Side-chain replacements in a minibinder against a bacterial N-acetyltransferase

The target is a bacterial N-acetyltransferase: MLHRDSHAKTEKRGNDMTADKTGAEATVTAEEGRYVIAVEGQTVGLADFADRDGQRVFYHTEIDSSFGGRGLATILVEEALNESRAEGKRIVPVCSMIGTVLKKHPEFDDITDPVTPDVHRWLRTR

The starting minibinder is: MNERYEKIREYLERKGSESARRFLALLEKIKREGVMEYFEEPFSNMLTFLEDEDGDESIEILVKIYHEIFIKLYKEYLAQ

Backbone model:
């Protein structure tokens, strides 16, 4: 005797909001050469990158110090990594914050490249 | 920078775990070797990360990252 009833027409629309640890809405958006994170419309952090040869080289990350302890750095970096993967980019974590978050996310290991002296030279001369 | 270093040391001393003691030893080596200036941004990033995610797992991650940075500096410093 199998189920044959219940035609529930209720579709729940999931919201793709990311909340920080205080419950406030956090939104990551891409700009030219950076990802920025805003909390309830206020930009409070960024992750700078430069692209080369299919690599997205992340070289600077910061979060406004008055917004510390809310999980915002992790949200920013995780979204930046997800979007970079969706664009077919490889990750070069010159910035230690990117490298630190990557240690928590082995699912990115297959698209992460080592930070080499060549990358450092390229960053200086670009 | 010394302020950030001291905040990190104080946090690790309070923690008292094996991972915290290993990190304290690494921090002391960084200071003893006179390469603290190369850790200014990493110290800032560490504080940001620890404010977000306290615990021994986070400390273990940071030990690995800082060790990698330190080894890289030694290779470049010795190549002169």
């Amino acid at each position: 005797m199998l189920h044959r009833d219940s035609h529930a027409k209720t579709e729940k629309r999931g919201n793709d909001m990311t909340a920080d640890k205080t419950g406030a809405e956090a939104t990551v958006t891409a700009e030219e050469g950076r990802y920025v994170i805003a909390v309830e419309g206020q930009t409070v952090g960024l992750a700078d990158f430069a692209d080369r040869d299919g690599q997205r080289v992340f070289y600077h990350t910061e979060i406004d110090s008055s917004f510390g302890g809310r999980g915002l750095a992790t949200i920013l970096v995780e979204e930046a990594l997800n979007e970079s993967r969706a664009e077919g980019k490889r990750i070069v974590p010159v910035c230690s914050m990117i490298g630190t978050v990557l240690k928590k996310h082995p699912e990115f290991d297959d698209i992460t490249d080592p930070v080499t002296p060549d990358v450092h030279r390229w960053l200086r001369t670009r | 920078m010394n302020e950030r270093y001291e905040k990190i040391r104080e946090y690790l001393e309070r923690k008292g775990s094996e991972s915290a003691r290993r990190f304290l030893a690494l921090l002391e080596k960084i200071k003893r070797e006179g390469v603290m200036e190369y850790f200014e941004e990493p110290f800032s990033n560490m504080l940001t990360f620890l404010e977000d995610e306290d615990g021994d797992e986070s400390i273990e991650i940071l030990v690995k990252i800082y060790h990698e940075i330190f080894i890289k500096l030694y290779k470049e410093y010795l190549a002169q």

All structures and binding effects here are model predictions, and experiments might show something different.

P42H ranks about level with the starting design. The proline, in the binder's third helix, only grazes target S96, whereas histidine hydrogen-bonds to it. Binder Y66 also picks up S96, but binder E68 loses its salt bridge to target K103, so the gains and losses may cancel. The start remains the running best.

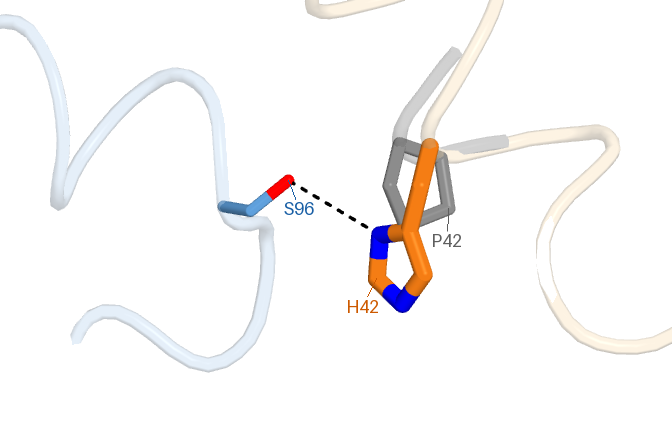
P42H beside target S96, with the old side chain in gray, the new one in orange and the target in blue. In every panel, a dashed line is a polar contact in that particular model; the text goes by what most predictions agree on, which may be fewer bonds.

E41F/E53D/L62M ranks far lower than the start. In the start, binder E41 hydrogen-bonds to target H60, loop residue E53 bonds to target T74 and forms a salt bridge with target K104, and L62 in helix 4 brushes target T100. The variant has no reliable predicted placement. Phenylalanine cannot make the glutamate's hydrogen bond, and aspartate may fall short of its partners, but the three effects cannot be separated.

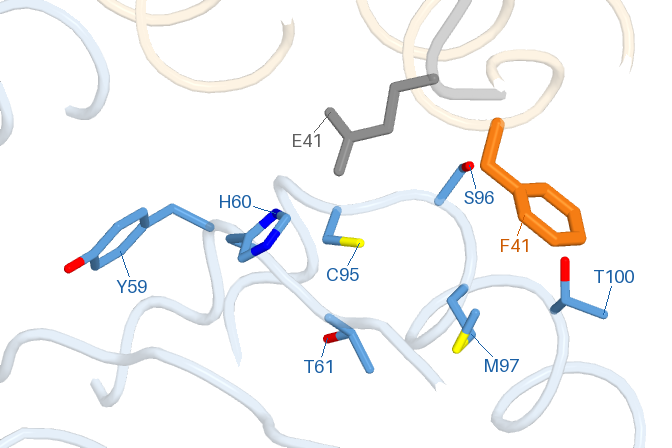
E41F with nearby target residues, including H60, T61 and S96.

With N45S/I71L, the design ranks lower. Binder N45, in helix 3, hydrogen-bonds to target S96 and rests against target M97, while binder I71 in helix 4 has no lasting contact. The new complex is too uncertain to read. Serine's shorter reach is the likelier cause, although I71L could contribute.

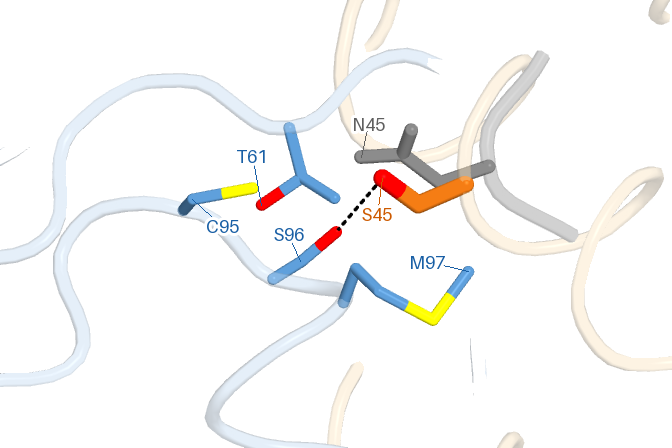
N45S near target T61, C95, S96 and M97.

The pair D52H/I65S ranks much lower. Binder D52, at the end of helix 3, hydrogen-bonds to the backbone of target G69, R70, G71 and A73. Glycine-rich loops leading into a helix often cradle a small anion with their backbone NH groups, a role for which histidine is poorly suited. Serine, meanwhile, removes most of the nonpolar side chain that binder I65 in helix 4 lays against target G99, T100 and K103. Either loss could explain why no dependable complex emerges.

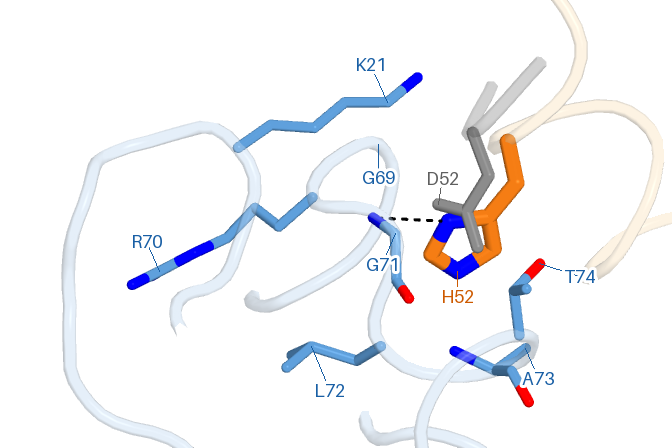
D52H at the target stretch from G69 to T74, with target K21.

T48I ranks far higher and becomes the running best. This helix 3 position lies against target I63 and M97 both before and after the replacement, and binder P42 now settles against target S96. The gain probably comes from a better chemical match with the same partners: isoleucine replaces threonine's hydroxyl, which is costly to bury, with more hydrocarbon beside two nonpolar side chains.

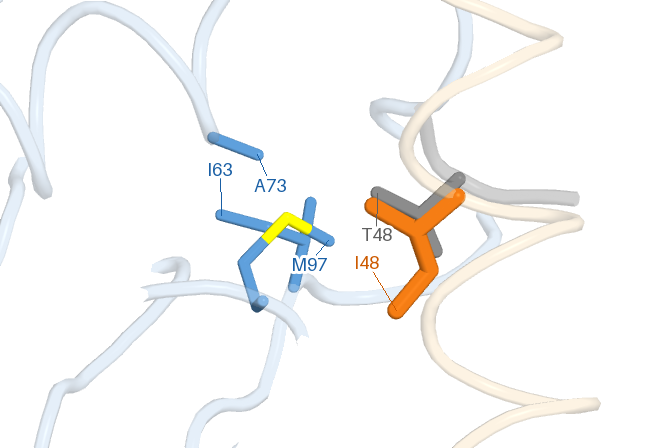
T48I among target I63, A73 and M97.

At the same position, I48N ranks far lower than the new running best. The isoleucine that covers target I63 and M97 gives way to a polar amide of similar size, and the binder can no longer be placed with confidence. This supports the inference that the patch favors a nonpolar partner, and I48 stays.

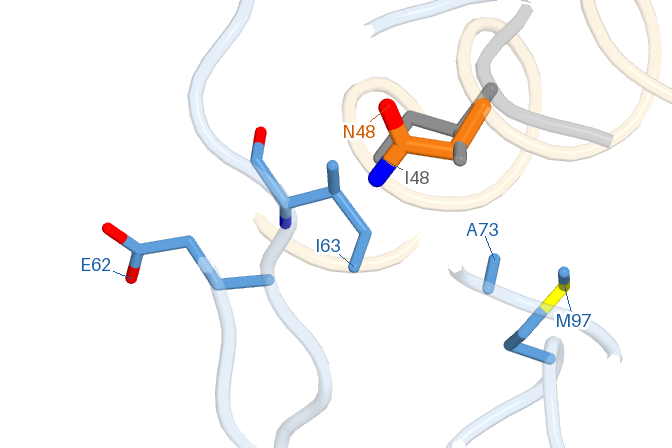
I48N with target E62, I63, A73 and M97.

R4A/V35I/L73A ranks lower. These binder positions, in helices 1, 3 and 4 respectively, make no persistent contact with the target before or after. Binder I61 loses its contact with target T100, which suggests an indirect effect, but the contacts offer little explanation.

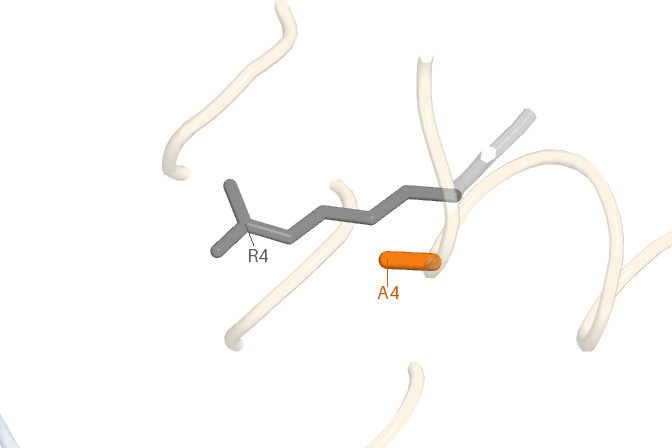
R4A on the binder, with no target residue close enough to draw.

For E51L/D52E/I61A, the rank is far lower. Binder E51 in helix 3 only skims target G68 and G69, but D52 is bonded into that glycine-rich loop, and binder I61 in helix 4 lies against target T100, K103 and K104. No trustworthy arrangement is predicted for the variant. Glutamate keeps the charge at 52 but may be too long for the loop, and alanine offers much less surface at 61. The drop cannot be assigned to any one replacement.

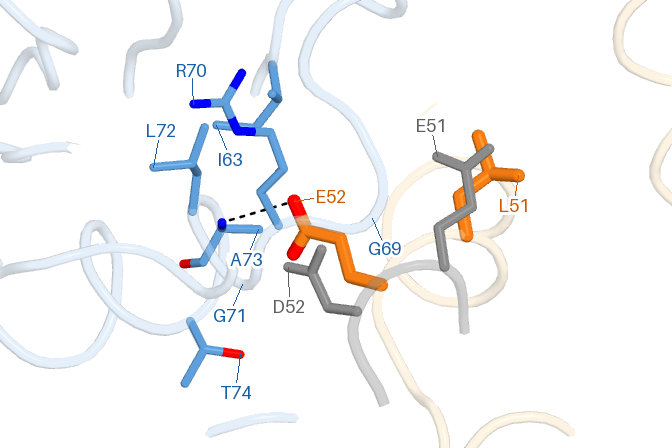
D52E and E51L beside target I63 and G69 through T74.

F49K on its own ranks far lower. The binder's phenylalanine extends from helix 3 to meet target M97, T100 and K104, while the lysine variant has no well-defined bound position. Lysine lacks the ring's broad nonpolar face and would bring a positive charge near target K104, and both probably count against it.

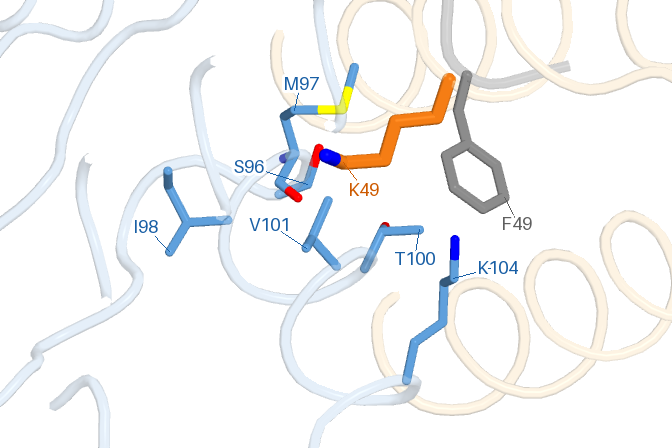
F49K laid onto the earlier design's pose, with target residues including M97, T100 and K104.

The replacement I61K ranks much lower. Where isoleucine rests on target T100, K103 and K104, lysine holds no stable contact, plausibly because the target's lysines repel it. The rest of the interface shifts too: binder F49 gains target A73 and V101, but binder I48 comes away from target I63 and M97. New contacts evidently need not mean stronger predicted binding.

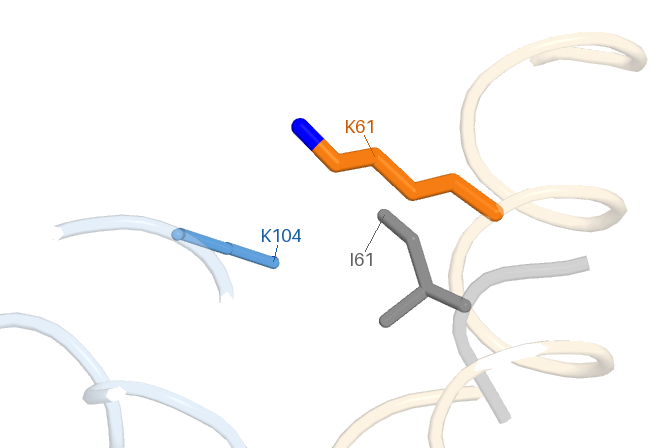
I61K near target K104, with the old binder laid onto the new pose.

E41D ranks far below the running best. In that design, binder E41 in helix 3 makes only glancing contact with target Y59, H60, T61, C95 and S96, yet shortening it by one methylene leaves the complex uncertain. Reach may matter, given its hydrogen bond to target H60 in the start, but such light contacts do not explain so large a drop.

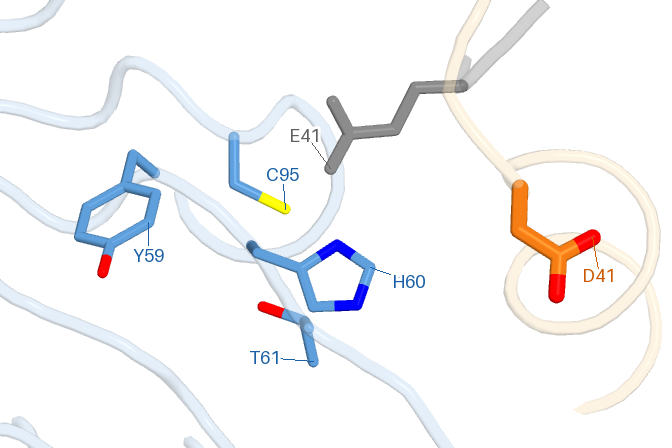
E41D next to target Y59, H60, T61 and C95.

R4A/V35I ranks far lower. Neither binder residue consistently touches the target in the running best, and the variant gives no reliable complex to inspect. The contacts explain neither the result nor why the drop is larger than when L73A accompanies the pair.

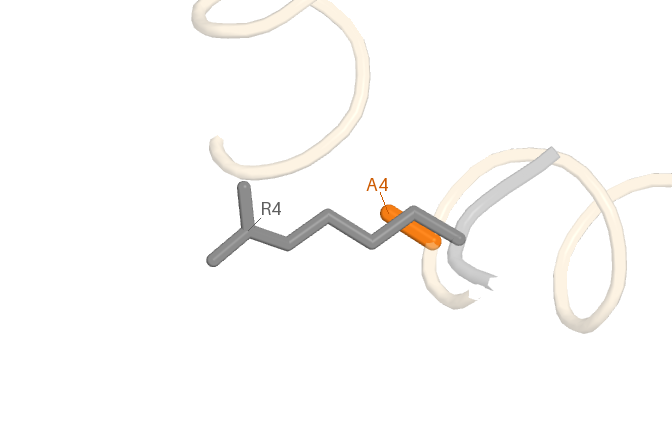
The binder's R4A replacement, with no target residue within drawing distance.

With D52H/I69Y/K72R, the design ranks much lower. Histidine again displaces the aspartate that bonds to the target's glycine-rich loop. In helix 4, binder I69 only grazes target S96, and binder K72 lightly meets target V115 and H120. The variant cannot be placed reliably. D52H is the natural suspect, though it is never tested alone and the bulkier tyrosine could also interfere.

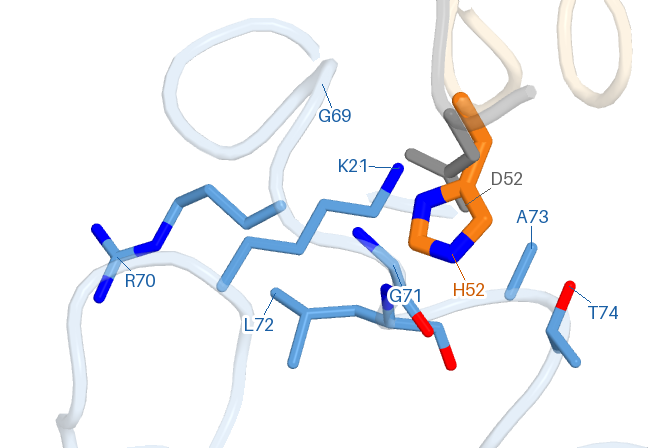
D52H laid onto the earlier design's pose, beside target K21 and G69 through T74.

E53W/I61Y/I65S ranks far lower. Tryptophan removes the binder carboxylate that pairs with target T74 and K104. The other replacements alter both isoleucines facing the target helix around T100 and K103, making one bulkier and the other small and polar. With no credible bound arrangement, lost charge pairing, crowding and lost packing all remain possible causes.

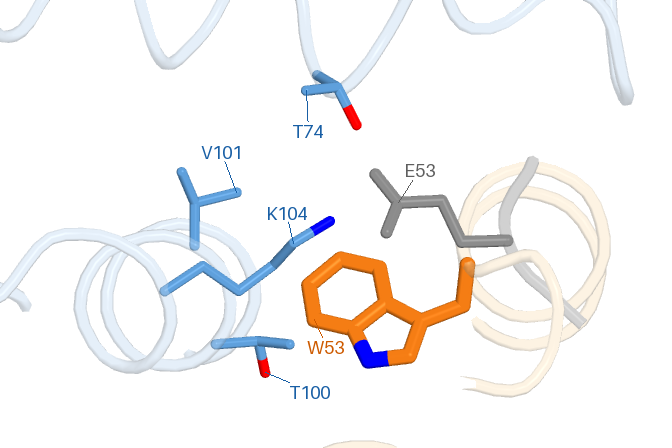
E53W with target T74, T100, V101 and K104.

The variant E51Q/I61E ranks far lower. Glutamine at binder position 51 makes firmer contact with target G68, but glutamate at 61 keeps none of the isoleucine's contacts. Binder I48 also loses target M97, and binder F49 loses target K104. An acid might seem a good match for target K103 and K104. Taken with I61K, however, this suggests that position 61 needs to pack against their hydrocarbon stems, with the caveat that E51Q is present too.

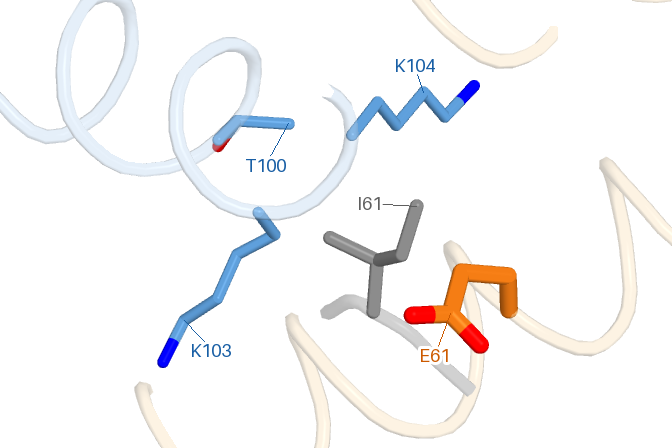
I61E facing target T100, K103 and K104.

R4A/F23L/V35I ranks higher, and all three replacements join T48I in the running best. None of these positions has a sustained target contact before or after. Elsewhere, binder Y66 now leans on target S96 and hydrogen-bonds to it, while binder P42 loses its packing there. Since R4A/V35I alone ranks far lower, F23L in helix 2 makes the difference in this background. It may adjust how the binder's helices fit together, but the contacts do not establish that.

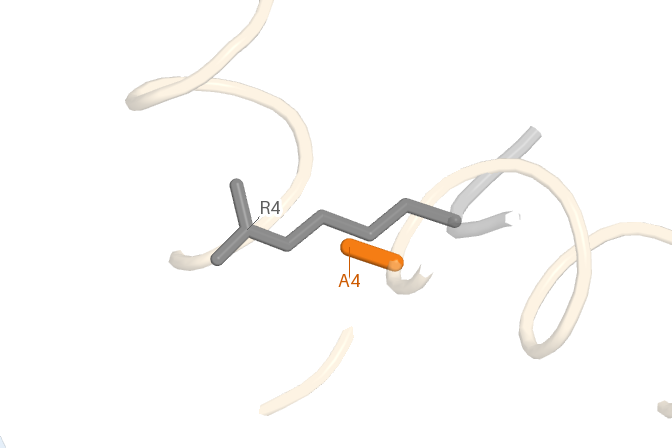
R4A in the binder, with no target residue near enough to show.

I48M/Y66A ranks higher than that running best and is carried forward. Methionine at binder position 48 keeps target I63 and M97 and also reaches target T61 and A73, while alanine at 66 in helix 4 gives up the tyrosine's contacts with target S96. Binder D52 trades its bonds to the backbone of target G69 and R70 for bonds to the backbone and side chain of target T74. The longer, flexible methionine plausibly fills the nonpolar patch better, but neither replacement is tested separately.

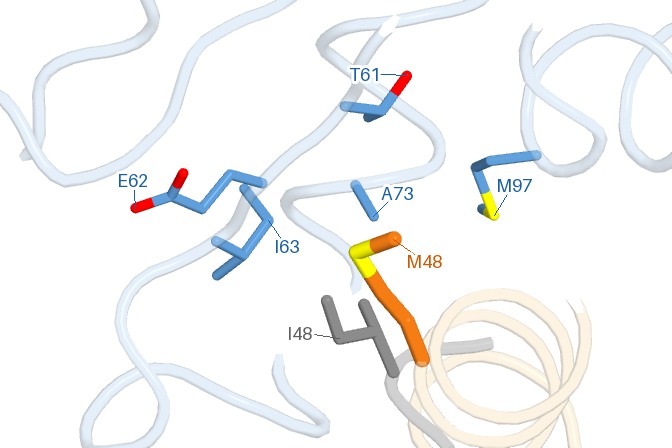
I48M among target T61, E62, I63, A73 and M97.

The overall best carries R4A/F23L/V35I/T48M/Y66A, ranks far higher than the start and has a confidently predicted interface. Its sequence is: MNEAYEKIREYLERKGSESARRLLALLEKIKREGIMEYFEEPFSNMLMFLEDEDGDESIEILVKIAHEIFIKLYKEYLAQ

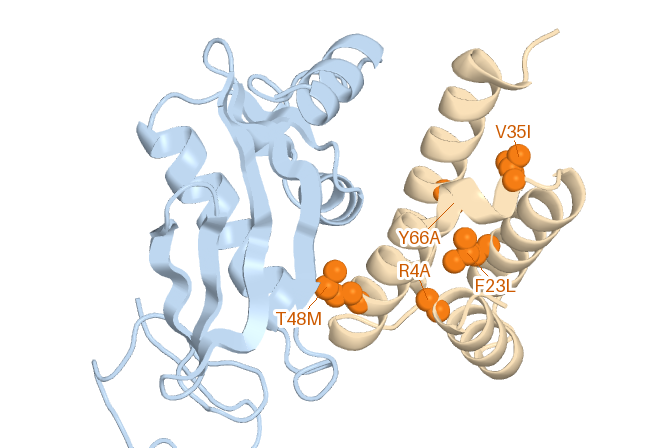
The whole final complex, with the target in pale blue, the binder in pale orange and the side chains that differ from the start as orange spheres.

Against this target, the predictions favor a nonpolar face on binder helices 3 and 4. Position 48 does best with isoleucine or methionine against target I63 and M97, and much less well with threonine or asparagine. Binder F49 supplies an aromatic ring against target M97, T100 and K104, while binder I61 and I65 cover the target helix around T100 and K103. Lysine at 49 or 61 is strongly disfavored, and every variant that replaces either isoleucine ranks far lower.

Around that face, the predictions favor keeping polar side chains of the right length: binder D52 at the target's glycine-rich loop and the adjoining helix, N45 at target S96, and E53 at target T74 and K104. The evidence for these comes from contacts and combined replacements, whereas the preference for glutamate over aspartate at binder position 41 is tested directly. Binder E68 pairs with target K103 and binder K72 bonds to the backbone of target V115 in the best design, though neither is tested alone. For stronger predicted binding, avoid shortening or enlarging the polar anchors, keep charge out of the nonpolar face, and judge replacements away from the interface in combination, since their effect can depend on what accompanies them.